The target was the START domain-containing protein COQ10, a coenzyme Q-binding protein from Alphaproteobacteria. The site was a helical stretch that mixes hydrophobic and positively charged side chains, together with the loops beside it. The binder was a 114-residue nanobody, numbered here sequentially along its chain, not by an antibody scheme.

Target sequence: MIDINYKKNLNYSPINIYEIVSDIDFYSQFIPGCTSSEIISRKGNEVEAILGLKYLVMSGDFKSRVTLDSKKLTIISEGIEGPFNSILTKWSFDEADNGVLVNVNISLDLKNKIFEKILKRNIKKIISQVVTSFEERADILY

Starting nanobody: QVQLQESGGGLVQAGGSLRLSCAASGSITYLDVAGWYRQAPGKQREFVAISFEGDTGYAGSVKGRFTISRDNAKNTVYLQMNSLEPEDTAVYYCNVQQDGVPYWGQGTQVTVSA

Predicted complex (target, then binder):
Amino acid sequence: MIDINYKKNLNYSPINIYEIVSDIDFYSQFIPGCTSSEIISRKGNEVEAILGLKYLVMSGDFKSRVTLDSKKLTIISEGIEGPFNSILTKWSFDEADNGVLVNVNISLDLKNKIFEKILKRNIKKIISQVVTSFEERADILY
Amino acid sequence: QVQLQESGGGLVQAGGSLRLSCAASGSITYLDVAGWYRQAPGKQREFVAISFEGDTGYAGSVKGRFTISRDNAKNTVYLQMNSLEPEDTAVYYCNVQQDGVPYWGQGTQVTVSA
Repeated sequence: MIDINYKKNLNYSPINIYEIVSDIDFYSQFIPGCTSSEIISRKGNEVEAILGLKYLVMSGDFKSRVTLDSKKLTIISEGIEGPFNSILTKWSFDEADNGVLVNVNISLDLKNKIFEKILKRNIKKIISQVVTSFEERADILY
Repeated sequence: QVQLQESGGGLVQAGGSLRLSCAASGSITYLDVAGWYRQAPGKQREFVAISFEGDTGYAGSVKGRFTISRDNAKNTVYLQMNSLEPEDTAVYYCNVQQDGVPYWGQGTQVTVSA
């Protein structure tokens, strides 16, 4: 089981980063290791999405139910189907002096415990690279 | 330049056994993560077995029939395949990770006849 918290300050408004992170259909265009991304249904503030993810020699499709709260600026993703027993990701975007404090909380339990052990060794670096990719996307858009 | 060389593939009758070997050389001087993957015609490459820090894991379809092992002194990883079935027919690929860098072998054909 992996349980991790990550925080980073970015020089963009909270809503700007929230909108980039919420735009799941575009992940495969700029997120390293995301080989495909698709919203397969949408109902109110909830979407179901499938991401094709690859890290080193590990790959798989991850189907999730994502709750988007544009008032609180939170994104909660709960795994529905994939190579896991459970996965829960929480994003929040808090106002900071000249930008946003991005908070990411990840709890995951993979079916393959060897892959989980390998991932646990590298998970902080992976999250950091993903957040950097969102920052670079913001550099292009704003 | 080939740095992972699989061997031991071939044609075998259903119920038989094969032992695959994968020798690492060149810039691969130790085995960190080692594994076996396979790809049948018209299918995606799939996980078979993995070895990491004394732990081993297997795909459900091969568990109890296949055994991954390694000899770190010889820089070699093995796959013992028992009770082979026609559905095991595929090209088998060795994979090794060293210092966060993955390396793939060129593959060895395993064919299981009824």

All structures and binding changes below were computed from predicted interfaces, and none was measured.

In the starting model, the nanobody's CDR1 and CDR2 lay against the target's Ile114, Phe115, Lys117, Ile118 and Arg121, while CDR3 and framework Tyr37 met the target's loop at Leu56 and Val57. Each trial mutated the incumbent, the best design up to that point.

## Trial 1: All three CDRs

Val33Trp/Asp55Met/Asn95Ser scored below the starting design. The original residues had met the target's Ile118, Ile114 and Lys117, and Val57, respectively, and the variant could not be placed reliably. Added bulk or the loss of Asp55's salt bridge may have mattered, but the three effects could not be separated.

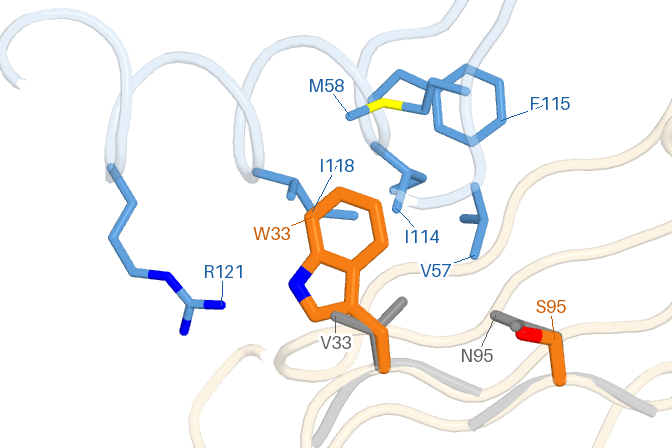
Val33Trp and Asn95Ser overlaid on the earlier pose near target Val57 and Ile118, with old side chains gray, new ones orange and target residues blue. Throughout, dashed lines are the polar contacts of just the one model drawn; the text goes by what most predictions agree on, which may be fewer bonds.

## Trial 2: Position 55

With Asp55Lys, computed binding went down. The CDR2 aspartate had rested on the target's Ile114 and formed a salt bridge with Lys117. Lysine would set one positive charge against another, a plausible reason why no dependable binding mode emerged.

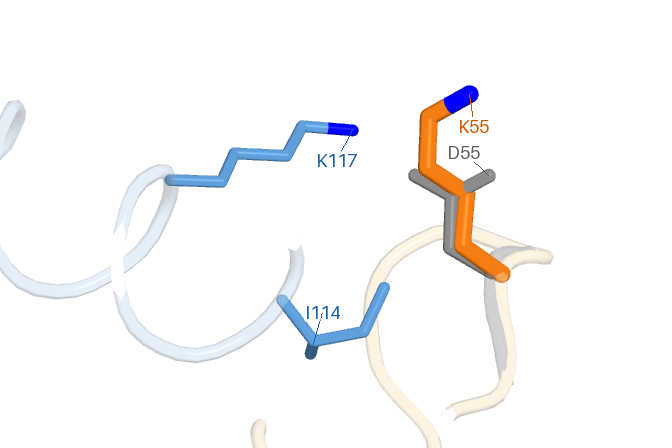
Asp55Lys overlaid on the earlier pose, with target Ile114 and Lys117.

## Trial 3: Position 53

Glu53Thr was expected to hurt. This CDR2 glutamate had also paired with the target's Lys117, lying against its side chain. Threonine, shorter and neutral, cannot make that salt bridge, and the variant's placement was uncertain.

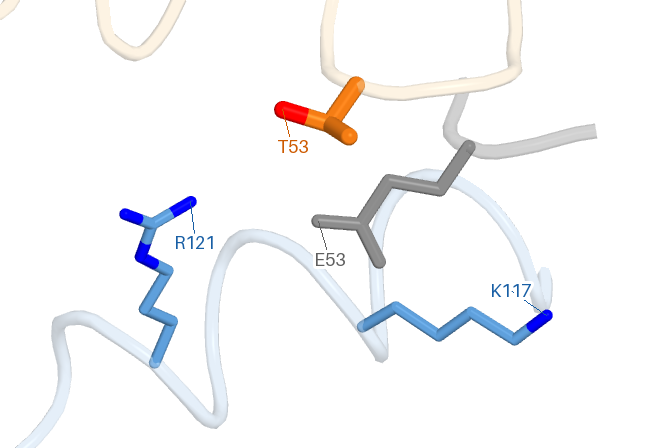
Glu53Thr beside target Lys117 and Arg121.

## Trial 4: CDR1 and CDR2

Asp32Met/Ile50Val/Phe52Asn scored below the incumbent. Asp32 had formed a salt bridge with the target's Arg121, Ile50 had covered Ile114 and Phe115, and Phe52 had spanned Lys117, Ile118 and Arg121. The variant gave up a charge and hydrophobic surface together, and its unreliable model singled out neither.

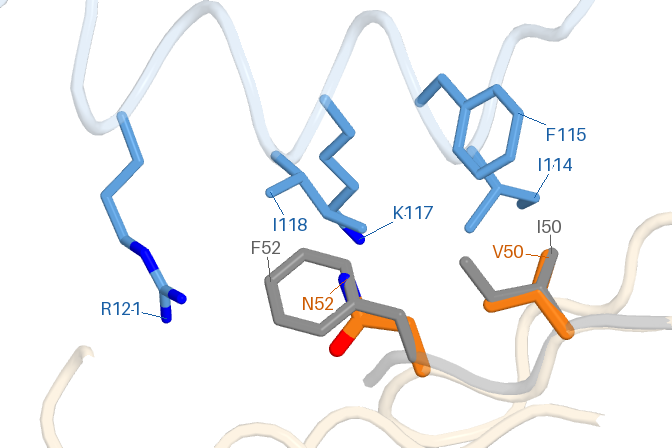
Phe52Asn and Ile50Val overlaid on the earlier pose, along target Ile114, Phe115, Lys117, Ile118 and Arg121.

## Trial 5: Position 33

Val33Leu lowered computed binding. The CDR1 valine had leaned on the target's Ile118; with leucine, the complex was no longer predicted with confidence. Both are hydrophobic, so shape was the likelier issue: leucine branches one carbon farther from the backbone.

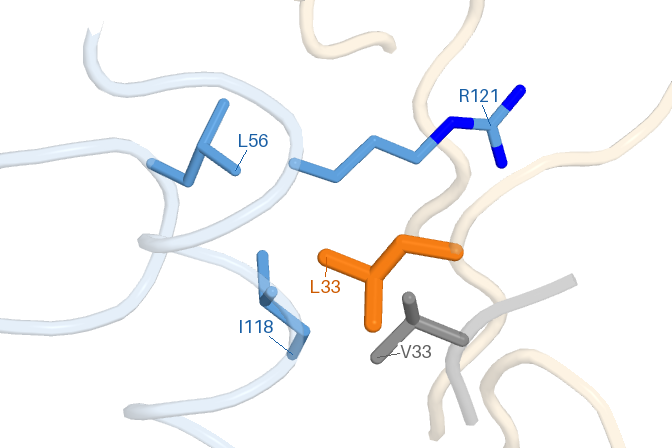
Val33Leu near target Leu56, Ile118 and Arg121.

## Trial 6: Position 52

Phe52Ile scored below the incumbent, leaving the docking in doubt. The CDR2 ring had lain across the target's Lys117, Ile118 and Arg121. Isoleucine offers neither a flat aromatic face nor a charge, so it may have had little to give those basic residues.

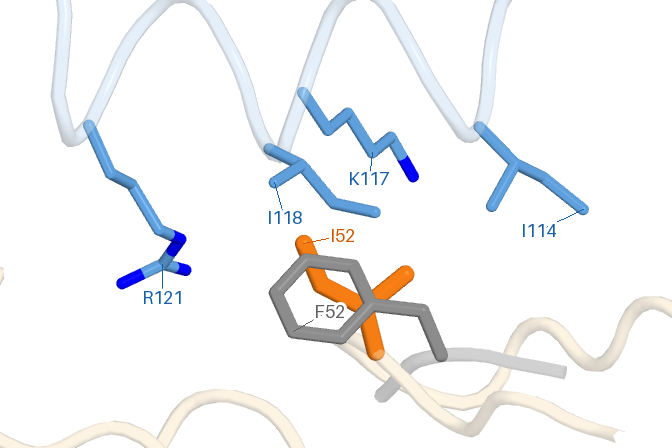
Phe52Ile facing target Ile114, Lys117, Ile118 and Arg121.

## Trial 7: Position 32

Computed binding fell with Asp32Gly, and no trustworthy complex emerged. Glycine removed the carboxylate that had paired with the target's Arg121. That suggested the salt bridge mattered, although glycine could also have loosened CDR1.

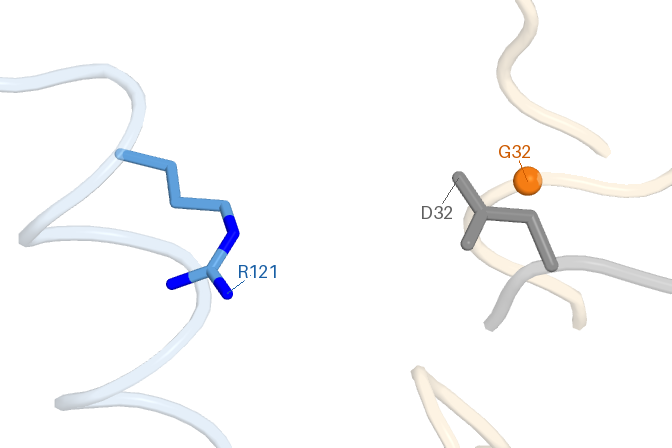
Asp32Gly opposite target Arg121.

## Trial 8: Position 50

Ile50Tyr was expected to hurt. The CDR2 isoleucine had nestled against the target's Ile114 and Phe115, whereas the variant had no well-defined placement. A larger ring tipped with a hydroxyl may have fitted this hydrophobic patch poorly.

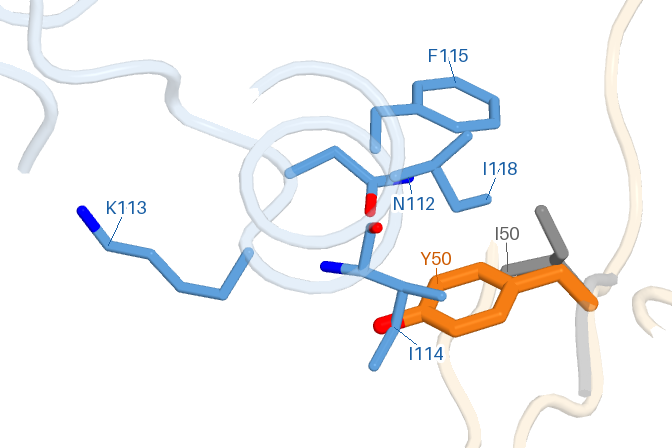
Ile50Tyr overlaid on the earlier pose, near target Ile114, Phe115 and Ile118.

## Trial 9: CDR3

Gln97Leu/Gly100Ser scored above the starting design and became the incumbent. Leu97 kept glutamine's contact with the target's Leu56, now matching one hydrophobic side chain with another. Ser100 grazed Leu56, as glycine had, and also brushed the target's Asn122. Either mutation could have supplied the gain.

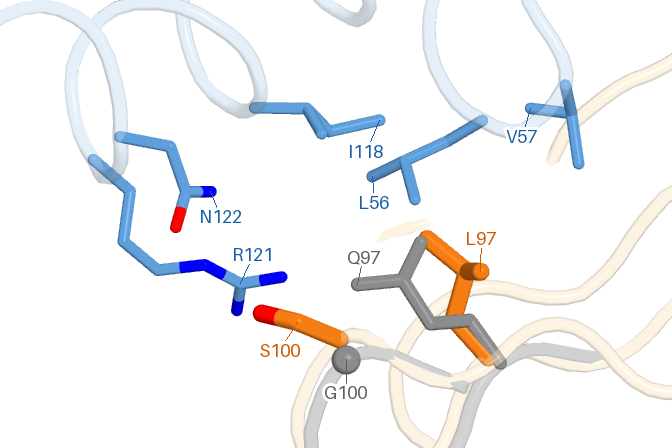
Gln97Leu and Gly100Ser near target Leu56, Val57, Ile118 and Asn122.

## Trial 10: Position 52

Phe52Asp raised computed binding and was carried forward. In the incumbent, the ring had touched the target's Ile114, Lys117 and Ile118. Aspartate kept Ile114, let go of Ile118 and formed a salt bridge with Lys117, a pairing unavailable to the isoleucine or asparagine tried earlier.

Other contacts moved too. The nanobody's Leu97 reached the target's Val57 and Ile118, and framework Trp104 settled against Val57. Meanwhile, Glu53 lost its salt bridge to Lys117, and Tyr37 its hydrogen bond to the Val57 backbone. The gain may have reflected this whole rearrangement.

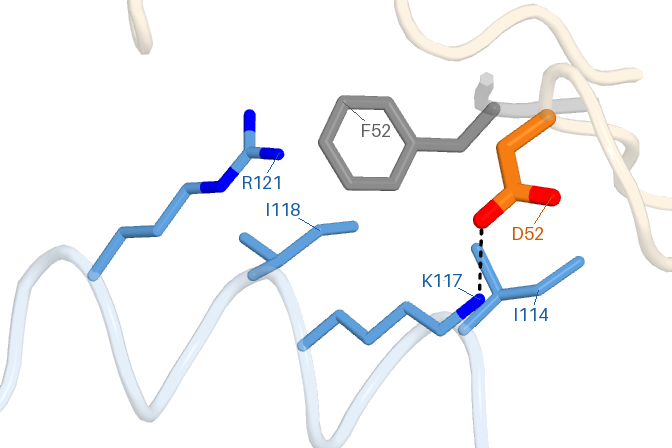
Phe52Asp with target Ile114, Lys117, Ile118 and Arg121.

## Trial 11: Positions 32 and 55

Asp32Glu/Asp55Trp scored far below the incumbent and could not be docked convincingly. Glutamate lengthened the acid that had paired with the target's Arg121. Tryptophan put a bulky, neutral ring where aspartate had met Ile114 and Lys117. That was the more drastic change, but neither was tested alone.

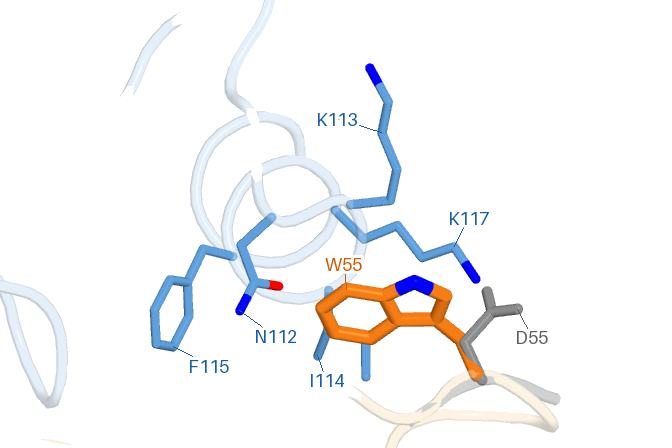
Asp55Trp overlaid on the earlier pose, near target Asn112, Ile114 and Lys117.

## Trial 12: Position 33

With Val33Ile, computed binding went up sharply, giving a new incumbent. Valine had reached only the target's Ile118, while isoleucine touched Ile114 as well. Unlike leucine, it preserves valine's branch next to the backbone, which probably let it add a carbon without spoiling the fit. Leucine had been tried with Phe52 still present, however, so the comparison was imperfect.

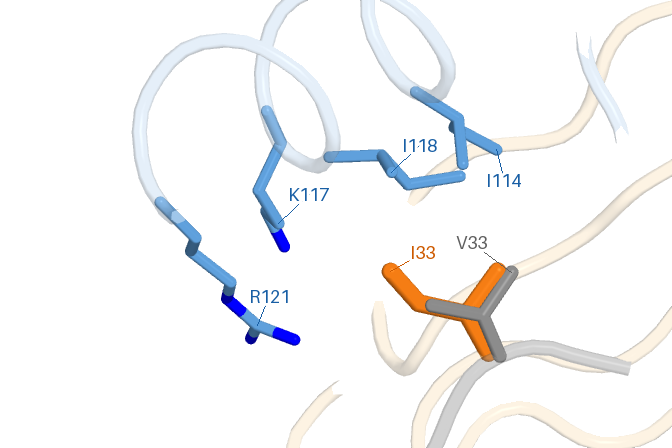
Val33Ile beside target Ile114, Lys117, Ile118 and Arg121.

## Trial 13: Position 52

Asp52Trp was expected to hurt badly. It removed the acid that had touched the target's Ile114 and paired with Lys117, and the predicted arrangement became unreliable. Phenylalanine had once been accommodated here, so tryptophan's greater size may have compounded the loss of charge.

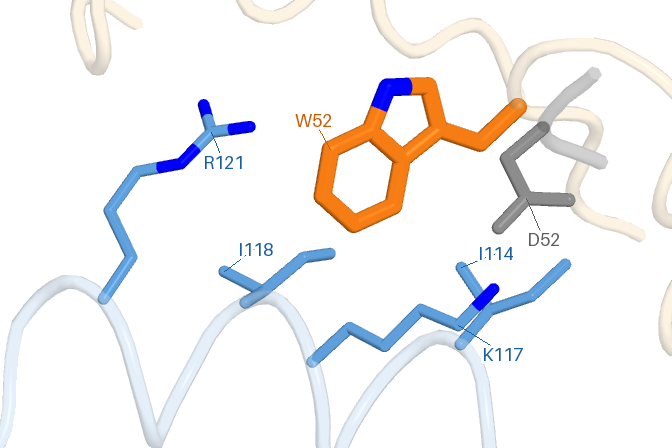
Asp52Trp facing target Ile114, Lys117, Ile118 and Arg121.

## Trial 14: CDR1 and CDR2

Thr29Ser/Ala34Val/Gly57Asn scored above the incumbent and replaced it. The nanobody's Gly57 had only skimmed the target's Asn112 and Ile114, whereas Asn57 lay against Asn112 and hydrogen-bonded to it. Positions 29 and 34 made no consistent target contact before or after, and the nanobody's Asn95 and Leu97 lost touch with the target's Val57. The new polar pairing was a plausible contributor, though no variant isolated it.

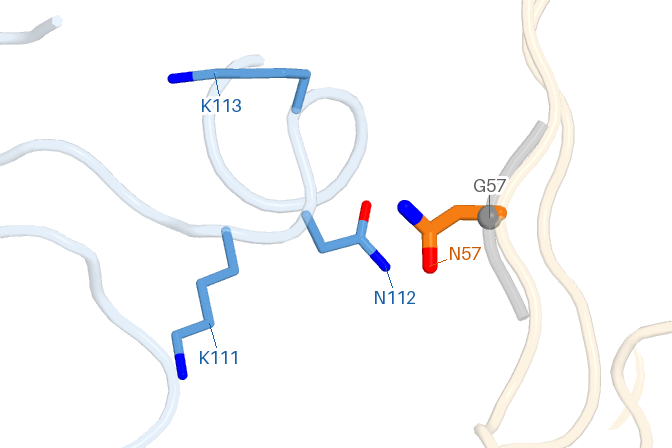
Gly57Asn near target Lys111, Asn112 and Lys113.

## Trial 15: Position 51

Computed binding dropped steeply with Ser51Val. The CDR2 serine had only grazed the target's Ile114, and valine made no lasting contact. So small a difference did not explain the result; valine may have disturbed the loop carrying Ile50 and Asp52.

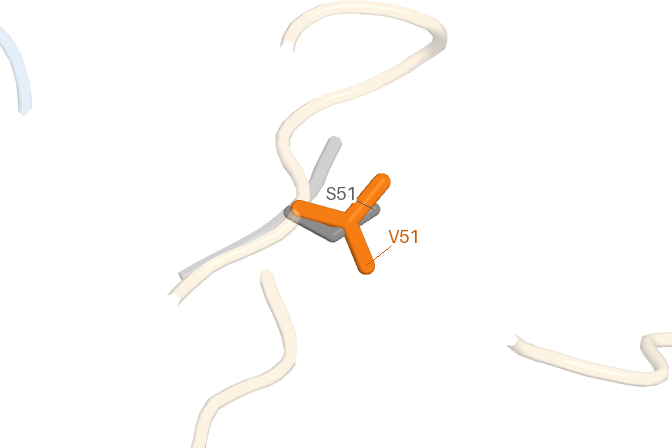
Ser51Val with the old binder overlaid on the new pose and no target residue close enough to draw.

## Trial 16: Positions 33 and 56

Ile33Val/Thr56Ile scored far below the incumbent. Valine kept the target's Ile118 but lost Ile114, while the nanobody's position 56 stayed marginally in touch with Ile114.

The binder also shifted. Its Ile50 and Asp52 left Ile114, and Asp52 lost its salt bridge to Lys117. Framework Phe47 met the target's Val57, and framework Arg45 came up against the like-charged target Lys54. The result agreed with the earlier preference for Ile33, though Thr56Ile may have contributed.

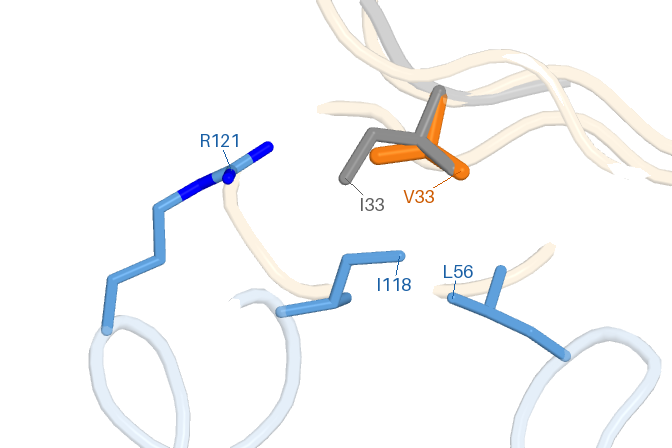
Ile33Val near target Leu56, Ile118 and Arg121, with the old binder overlaid on the new pose.

## Trial 17: Position 50

Ile50Leu sent computed binding far down. Leucine touched the target's Ile114 and Phe115 just as isoleucine had, so the contacts did not account for the loss. As at position 33, where the side chain branched may have mattered.

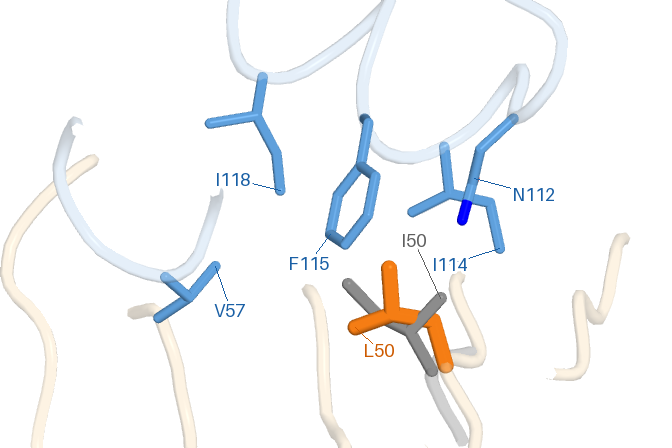
Ile50Leu against target Ile114 and Phe115, with Val57, Asn112 and Ile118 nearby.

## The resulting design

The best design came from trial 14 and carried Thr29Ser/Val33Ile/Ala34Val/Phe52Asp/Gly57Asn/Gln97Leu/Gly100Ser. It scored far above the start, with a confidently predicted interface.

Final nanobody: QVQLQESGGGLVQAGGSLRLSCAASGSISYLDIVGWYRQAPGKQREFVAISDEGDTNYAGSVKGRFTISRDNAKNTVYLQMNSLEPEDTAVYYCNVLQDSVPYWGQGTQVTVSA

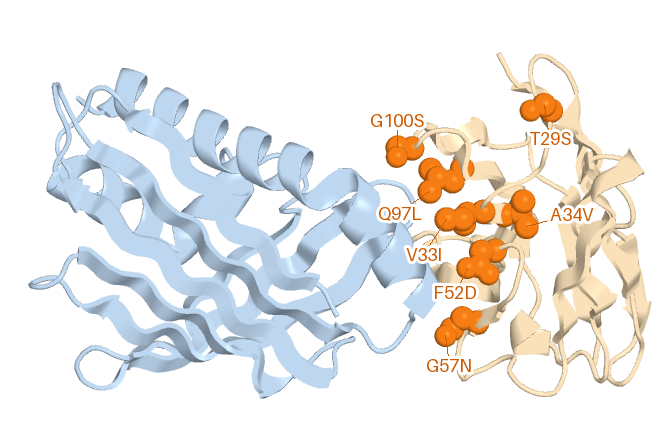
The whole final complex, with the target pale blue, the binder pale orange and side chains that differ from the start as orange spheres.

## What this target wants

The predictions favored closely fitted hydrophobic side chains on the target's helix: binder Ile33 against Ile114 and Ile118, and binder Ile50 against Ile114 and Phe115. The nanobody's Phe47 and Leu97 extended this patch to either side, meeting Phe115 and Ile118 respectively.

They also favored acids opposite the helix's positive charges, with binder Asp32 pairing with Arg121 and Asp52 with Lys117. Asp55 ended up touching only Ile114, but every variant replacing it scored lower.

At the edges, the binder's Asn57 and Ser100 hydrogen-bonded to the target's Asn112 and Asn122, although neither was tested alone. The target's loop received hydrophobic cover, with binder Pro102 on Leu56 and Tyr37 and Trp104 on Val57.

The predictions argued against leucine at binder positions 33 and 50, tyrosine at 50, valine at 51, isoleucine or tryptophan at 52, lysine at 55 and losing the acid at 32. Overall, they favored compact, isoleucine-shaped packing flanked by short acids, and greater bulk or hydrophobicity was no substitute for that fit.